# Shaping a minibinder for ribosomal RNA small subunit methyltransferase A

Target, the clostridial methyltransferase (possibly one domain of it): MKKYSLADATRDAMKKFDIKASKKYGQNFLIDGEVLQKILDVSNVNKQSMVLEIGPGLGTLTRQLCERAARVLAVEIDKDLVKALKINMSNYENFILVNDDIMRLNLRELFRENFGGAKVDVVANLPYYITTPIIMMLLEEDLNLSSITLMVQKEVAERITASPGGKDYGVLTLSVQYYSIPELVTIVPAEAFMPVPGVDSAVVHLKIRDQVPVELVDEKLFFSVIKAAFAQRRKTILNALNGSSLNLDRNEIEEALSSCGIDSKRRGETLSMDEFAVLSNKISLFLKK

Starting binder, 83 residues: MEDEEDYLNYRTVILQDQLRDLKKEAERLREEAEREGDEEELEEIVRHMARRFLIVLEYYAERYGNLDEEDIEEIIEEIEELR

Backbone model:
């Protein structure tokens, strides 16, 4: 006889609450208990933790978070899942549920009201077609986060964790790594979900930095230099910057690169974050004239 | 004064990359629906995806300056083609 699995529990909960595996919200429920345990372990949630969960689904992970954390605030867009969660989570006094799109909420105010000034750990399982901008919103808002543990497409995880010089290295890589230290925790095969998604996934853990990792004269310029470099990936860094909207002439770019010890014939995709930082700082001197 | 310059916002790249992933998912769902004959469900899914992405775009437009209007208009057009 087959053991009662997480997949069985998911099917039973869907029947109990008359919830169909609706594609409407991009819902893919995690049914692999080993992956669920890895998420819990890497999140490092404990009795002092204040947790934001985005996309709790049927509450399988949510219950485990509530058993470990001081408080769990969950955001769920699907009103049918919200009804089920109210029932499933009724015995957890440390659980707060919000029925809304995460992008419409004032997270700073919600955190103040529910978590005070405490650091917040985020656990998220989002539809993959909106994941990247939500990650960047979380990182860029001043939310006093400690960590973000999330399920993403495997390709997104590869971009987040990429090193200079590879095809996955780009604007997302540098943007995420400016705010956090990412770790690829595990690859998750598509079959770990119900229904099965079109691609493999990964669990990624982002440890939020206390301090930005580079010294910058102008943060906006830093990211603009990065954007310019990756807009023309096949060109040298000199040609990519010369063709950009940065309002620099070729001689200024050559001088900035030489001052940083960066060979002008390198492609921008080979530059580390430190190299982009030093380069943007030198460029700032020419733009102030 | 030239002390502060408005640089084109790199976040447009984040949005453009994400739109590519959205379009890939929409194509995958269409293929699945064609095999299963479930065109009404596909239409609802794609409308929902478009609505959620437009909410993301609205957040970014309101929160961050310097989004390239031509790129944003192109993103909107591609979203409308999905619906």
């Amino acid at each position: 006889m087959k053991k009662y699995s997480l997949a069985d529990a998911t099917r039973d909960a869907m029947k109990k609450f008359d919830i169909k595996a609706s594609k409407k919200y991009g819902q893919n429920f995690l049914i692999d208990g080993e992956v669920l345990q890895k998420i819990l372990d890497v999140s490092n949630v404990n009795k002092q933790s204040m947790v934001l969960e985005i996309g709790p689904g049927l509450g399988t992970l949510t219950r485990q978070l509530c058993e470990r954390a001081a408080r769990v605030l969950a955001v769920e867009i699907d009103k049918d899942l919200v009804k089920a969660l109210k029932i499933n989570m009724s015995n957890y006094e440390n659980f707060i549920l919000v029925n809304d799109d995460i992008m419409r909420l004032n997270l700073r105010e919600l955190f103040r009201e529910n978590f005070g000034g405490a650091k917040v750990d985020v656990v998220a399982n989002l539809p993959y077609y909106i994941t990247t901008p939500i990650i960047m919103m979380l990182l860029e808002e001043d939310l006093n986060l400690s960590s973000i543990t999330l399920m993403v497409q495997k390709e997104v995880a590869e971009r987040i964790t990429a090193s200079p010089g590879g095809k996955d290295y780009g604007v997302l890589t540098l943007s995420v790594q400016y705010y956090s230290i990412p770790e690829l925790v595990t690859i998750v095969p598509a079959e770990a979900f119900m229904p099965v998604p079109g691609v493999d996934s990964a669990v990624v853990h982002l440890k939020i930095r206390d301090q930005v990792p580079v010294e910058l004269v102008d943060e906006k310029l830093f990211f603009s230099v990065i954007k310019a470099a990756f807009a023309q990936r096949r060109k040298t860094i000199l040609n990519a910057l010369n063709g950009s909207s940065l309002n620099l002439d070729r001689n200024e770019i050559e001088e900035a690169l030489s001052s940083c010890g960066i060979d002008s014939k390198r492609r921008g995709e080979t530059l580390s974050m430190d190299e982009f930082a030093v380069l943007s700082n030198k460029i700032s001197l020419f733009l102030k004239k | 004064m030239e002390d502060e310059e408005d640089y084109l916002n790199y976040r447009t790249v984040i949005l453009q990359d994400q739109l590519r992933d959205l379009k890939k998912e929409a194509e995958r769902l269409r293929e699945e629906a064609e095999r299963e004959g479930d065109e009404e469900e596909l239409e609802e899914i794609v409308r929902h995806m478009a609505r959620r992405f437009l909410i993301v775009l609205e957040y970014y437009a309101e929160r961050y300056g310097n989004l390239d209007e031509e790129d944003i208009e192109e993103i909107i057009e591609e979203i409308e083609e999905l619906r």

The binder's N-terminal loop lies against target residues K220, L221, S224, L246 and L287. Helix 1 runs past the target's V171, E140 and R159 and meets its stretch from Y128 to P133. Helix 2 reaches from the target's K23 and Y25 across D101 and M103 to E141.

All structures and shifts in binding here come from computation, not experiment. Each variant is built on and compared with the baseline, the best design so far. Changes always refer to the binder.

## The N-terminal loop and the helices

What does L8E/I45T/R52W do?

Prediction: The variant is computed to be neutral, so the baseline stays. In the loop, E8 forms a salt bridge with target K227 and a backbone hydrogen bond with S224, where leucine only grazed the surface. On helix 2, T45 keeps target K23 but loses K24. W52 spreads onto target Y25, P127 and Y129, trading arginine's salt bridge with D101 for a hydrogen bond. Gains and losses may cancel.

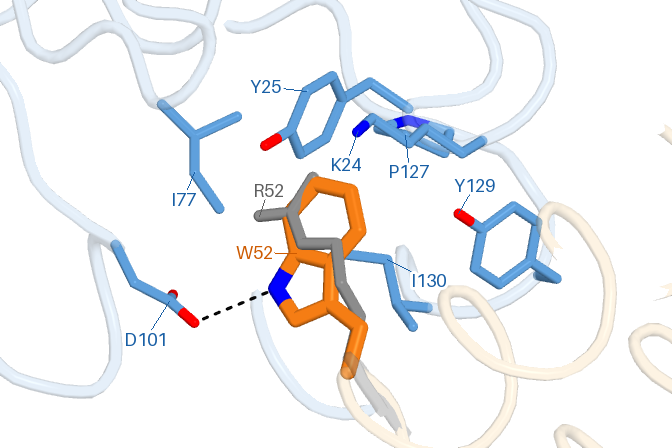
R52W beside target Y25, D101, P127 and Y129, with the old side chain gray, the new one orange and target residues blue. The close-ups each come from a single predicted structure, whose polar contacts are dashed; the text counts only contacts that most of the models share.

How does L8R/R11K/F53R fare?

Prediction: This combination is computed to be strongly unfavorable and is dropped. R8 rests against target K220, bringing positive charge to a lysine-bearing patch. K11, on helix 1, retains the salt bridge to target E140 but loses arginine's packing there, and binder Y10 loses its hydrogen bond to E140. R53, on helix 2, gains a hydrogen bond to the backbone of target Y129. Charge repulsion and looser packing are both plausible costs.

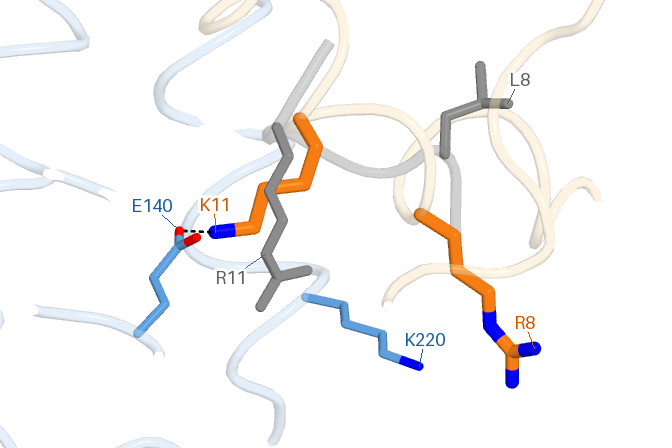
L8R and R11K with target K220 and E140, the old binder overlaid on the new pose.

What follows from Y7L/M49L?

Prediction: The pair is computed to be strongly unfavorable, leaving the baseline in place. Binder Y7 lies against target K220, L221, S224, L246 and L287, whereas the smaller leucine reaches only K220. On helix 2, L49 meets target Y129 as methionine did. The vacated hydrophobic patch is the visible loss, though position 49 may also contribute.

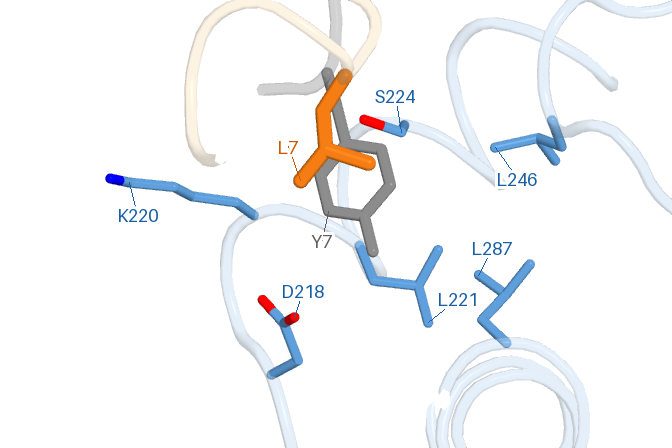
Y7L among target K220, L221, S224, L246 and L287.

What is the effect of L8E/I45T/H48N?

Prediction: The variant is computed to be favorable and becomes the baseline. E8 again engages target K227 and S224, and also hydrogen bonds to S245. On helix 2, T45 and N48 replace packing against target K23 and K24 with hydrogen bonds to their backbones, which small polar side chains are suited to make. L8E/I45T also appeared in the neutral variant, so the difference may come from adding H48N, retaining R52, or both.

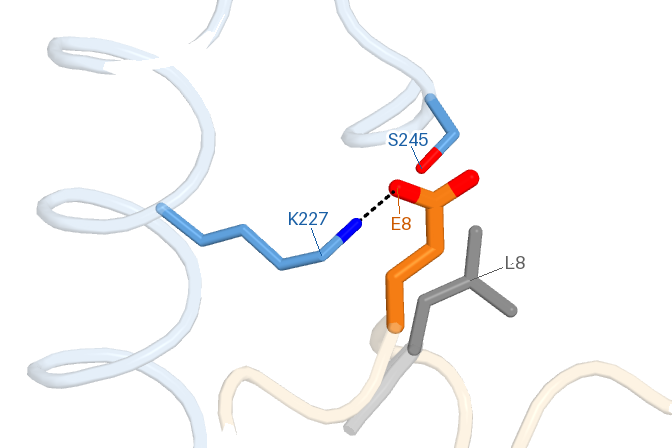
L8E next to target K227 and S245.

## Helix 1 and the flanking loops

Where does Q18A/E62K/D71E lead?

Prediction: The outcome is computed to be neutral, and the changes are not kept. On helix 1, Q18 hydrogen bonds to the target backbone at Y128, Y129 and T132, while alanine merely touches P133. Position 62 has no lasting target contact either way, but E71, on helix 3, gains a salt bridge to target K227. That may compensate, or the glutamine may matter less than its contacts suggest.

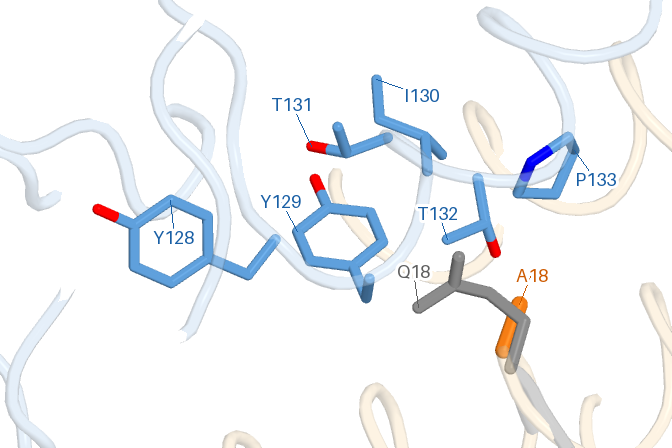
Q18A against the target stretch from Y128 to P133.

How does Y7F/L15H/F53E compare?

Prediction: These changes are computed to be strongly unfavorable and are set aside. F7 keeps tyrosine's packing partners, H15 on helix 1 settles against target P133, and E53 only skims target Y129 and I130, as phenylalanine did. Binder E8 loses its hydrogen bond to target S245. The contacts explain little of so large a drop; polar groups at 15 and 53 might disturb the binder's own packing.

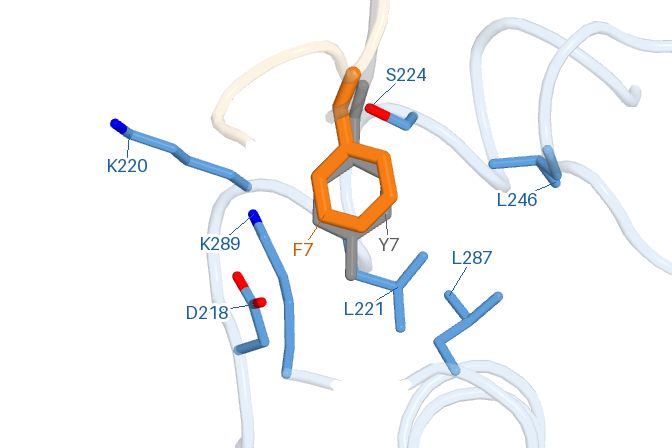
Y7F with target K220, L221, S224, L246 and L287.

What happens with E8Q/I14R?

Prediction: The variant is computed to be unfavorable, and the baseline holds. Uncharged Q8 gives up the links to target K227 and S245. On helix 1, R14 gains a salt bridge to target E140 and a hydrogen bond to S175, but loses isoleucine's packing on T132 and P133. Binder Y10 and V13 also leave target V171. The new polar contacts apparently cannot repay these losses.

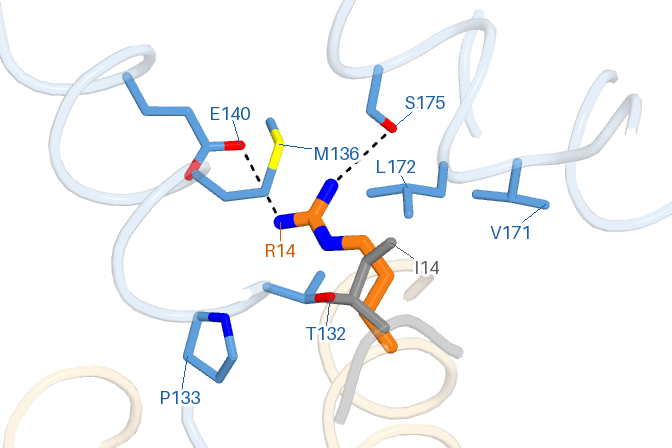
I14R near target T132, P133, M136, E140 and S175.

What comes of Y7F/F53V?

Prediction: Together they are computed to be unfavorable, so neither is kept. F7 loses contact with target L246. V53 packs against target Y129, while binder Q18 loses its packing there and its hydrogen bond to the Y128 backbone. Both Y7F variants also change F53, so the value of the tyrosine hydroxyl remains unresolved.

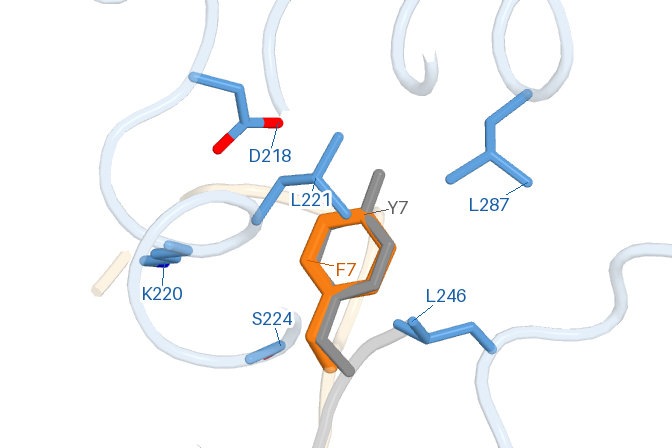
Y7F beside target K220, L221, L246 and L287.

What does E5D/V13A/Y64R bring?

Prediction: This set is computed to be unfavorable and is discarded. The shorter D5 loses the loop's salt bridge from this position to target K220, and A13 no longer reaches V171 or K227. In the loop after helix 2, R64 hydrogen bonds to the backbone of target E140, replacing tyrosine's bond to that residue. Binder E8 also loses its salt bridge. Reduced reach at 5 and 13 may account for the decline.

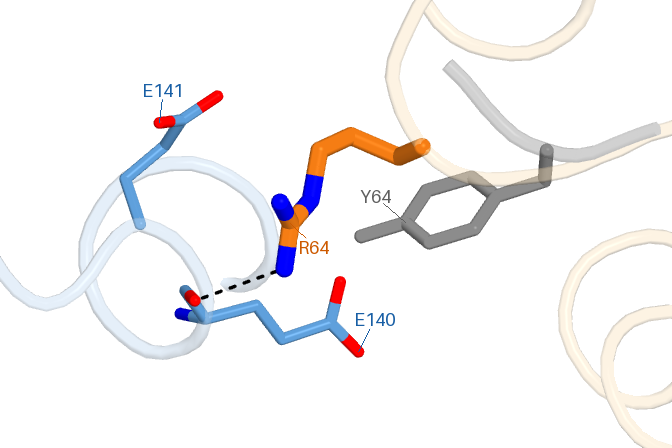
Y64R alongside target E140 and E141.

How does N9S/Y10H turn out?

Prediction: The pair is computed to be favorable and joins the baseline. S9, like asparagine, only brushes target K227. At the start of helix 1, H10 keeps the packing on target V171 and F223 but gives up tyrosine's contacts with E140 and K227. Farther away, binder E41 gains contact with target K23. A smaller ring may fit better, but the contacts offer no clear explanation.

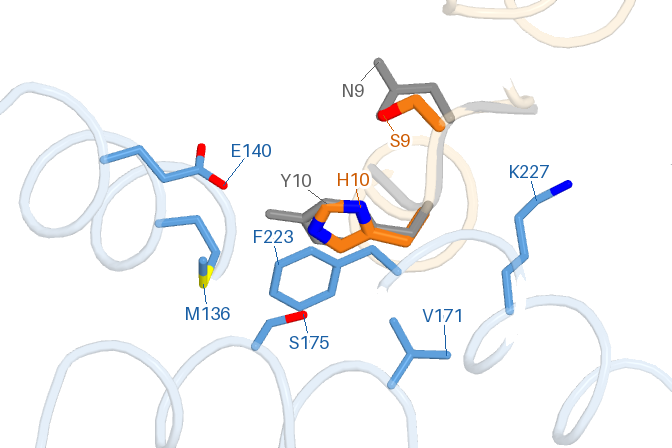
Y10H and N9S with target E140, V171, F223 and K227.

## The target-facing sides of helices 1 and 2

What results from E8M/M49V/Y59H?

Prediction: The variant is computed to be strongly unfavorable and goes no further. M8 cannot form the salt bridge with target K227, and the shorter V49 loses Y129. On helix 2, H59 retains target M103 but loses tyrosine's packing on M137 and hydrogen bond to E141. The whole binder shifts, perhaps because its hold loosens in several places at once.

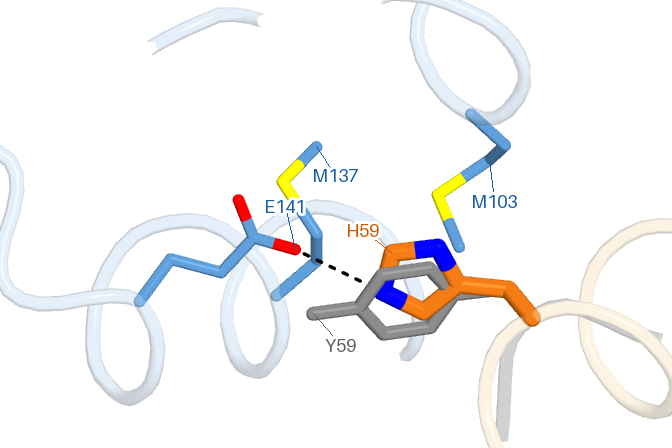
Y59H near target M103, M137 and E141.

What about D21T/K24R?

Prediction: These helix 1 changes are computed to be neutral, so the baseline stands. T21 packs against target Y128 and Y129, which aspartate hardly reached. Binder R24 forms a salt bridge with target E155, where lysine had no stable partner. Binder E41 loses target K23, however. Added contacts need not improve predicted binding.

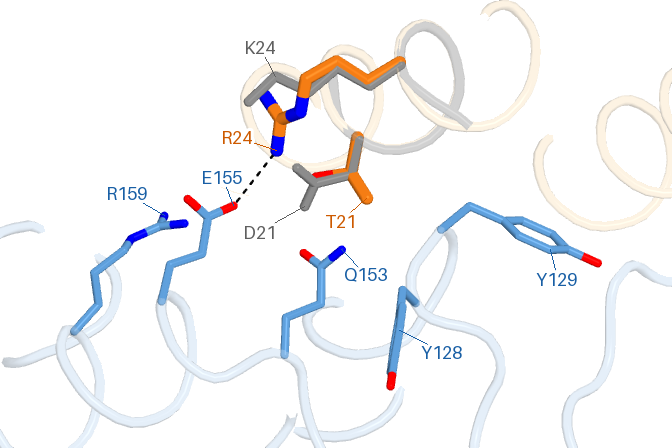
Binder D21T and K24R with target Y128, Y129 and E155.

How does H10A/M49I perform?

Prediction: The combination is computed to be strongly unfavorable and is not adopted. A10 still touches target F223 but loses V171. I49 keeps contact with target Y129, while binder Q18 loses its hydrogen bond to the T131 backbone. Alanine may be too small for its site, and branched isoleucine may fit differently from flexible methionine; the effects cannot be separated.

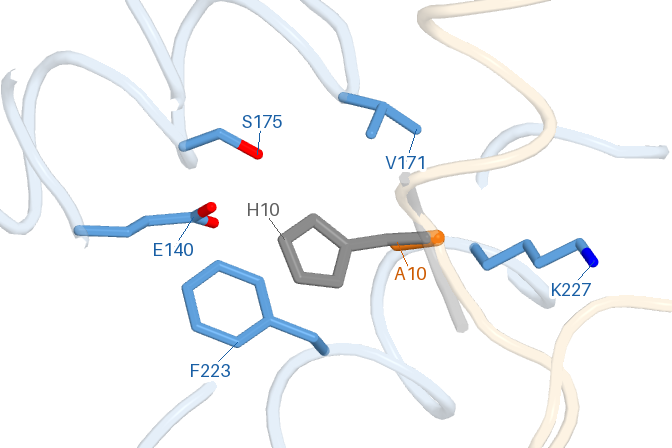
H10A beside target V171 and F223.

What does D6N/R52L do?

Prediction: The pair is computed to be neutral, and the baseline is retained. N6 loses its salt bridge to target K220. L52 loses the salt bridge to target D101 and the contact with I77, but keeps Y25 and I130 and adds Y129. As with tryptophan here, nonpolar packing may substitute for the charge pair.

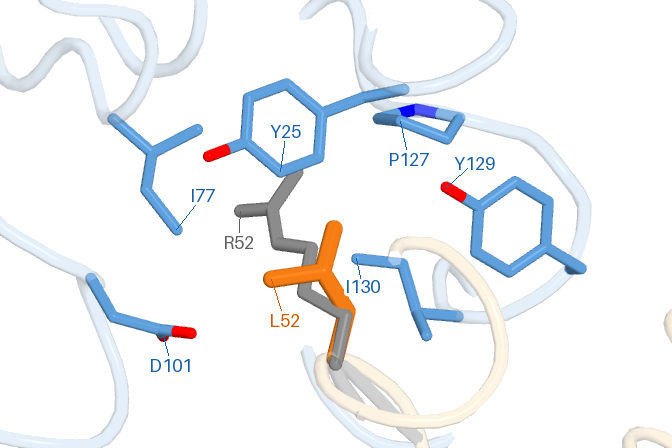
R52L among target Y25, I77, D101, Y129 and I130.

## The complete interface

The best design carries L8E/N9S/Y10H/I45T/H48N. It is predicted to bind better than the start, and its interface is modelled with confidence.

Final binder: MEDEEDYESHRTVILQDQLRDLKKEAERLREEAEREGDEEELEETVRNMARRFLIVLEYYAERYGNLDEEDIEEIIEEIEELR

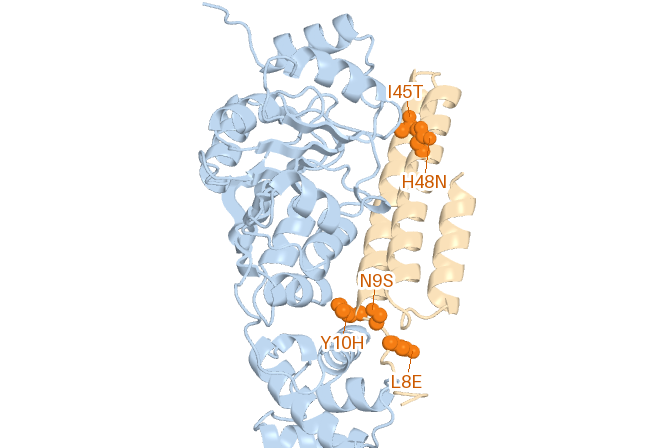
The final complex, with the target pale blue, the binder pale orange and side chains that differ from the start as orange spheres.

## What this target wants

Every variant combines changes, so preferences at single positions are inferences. In the binder's N-terminal loop, the predictions favor tyrosine at 7, against the target's L221, L246 and L287, and glutamate at 8, beside K227. On helix 1 they favor a ring at 10, with histidine in the best design, and hydrophobic V13 and I14 near target V171 and M136. Binder R11 pairs with target E140.

On helix 2, the predictions favor small polar residues at 45 and 48 by the target's K23–Y25 loop, methionine at 49 against Y129, and tyrosine at 59 across M103, M137 and E141. F53 is worth keeping despite its light target contact, since every variant replacing it is computed to be unfavorable. Positions 18, 21 and 52 appear more tolerant.

The predictions argue against shrinking side chains at 7 and 13, stripping the ring from 10, removing the negative charge at 8, introducing charge at 14 or 53, and swapping M49 for a branched residue.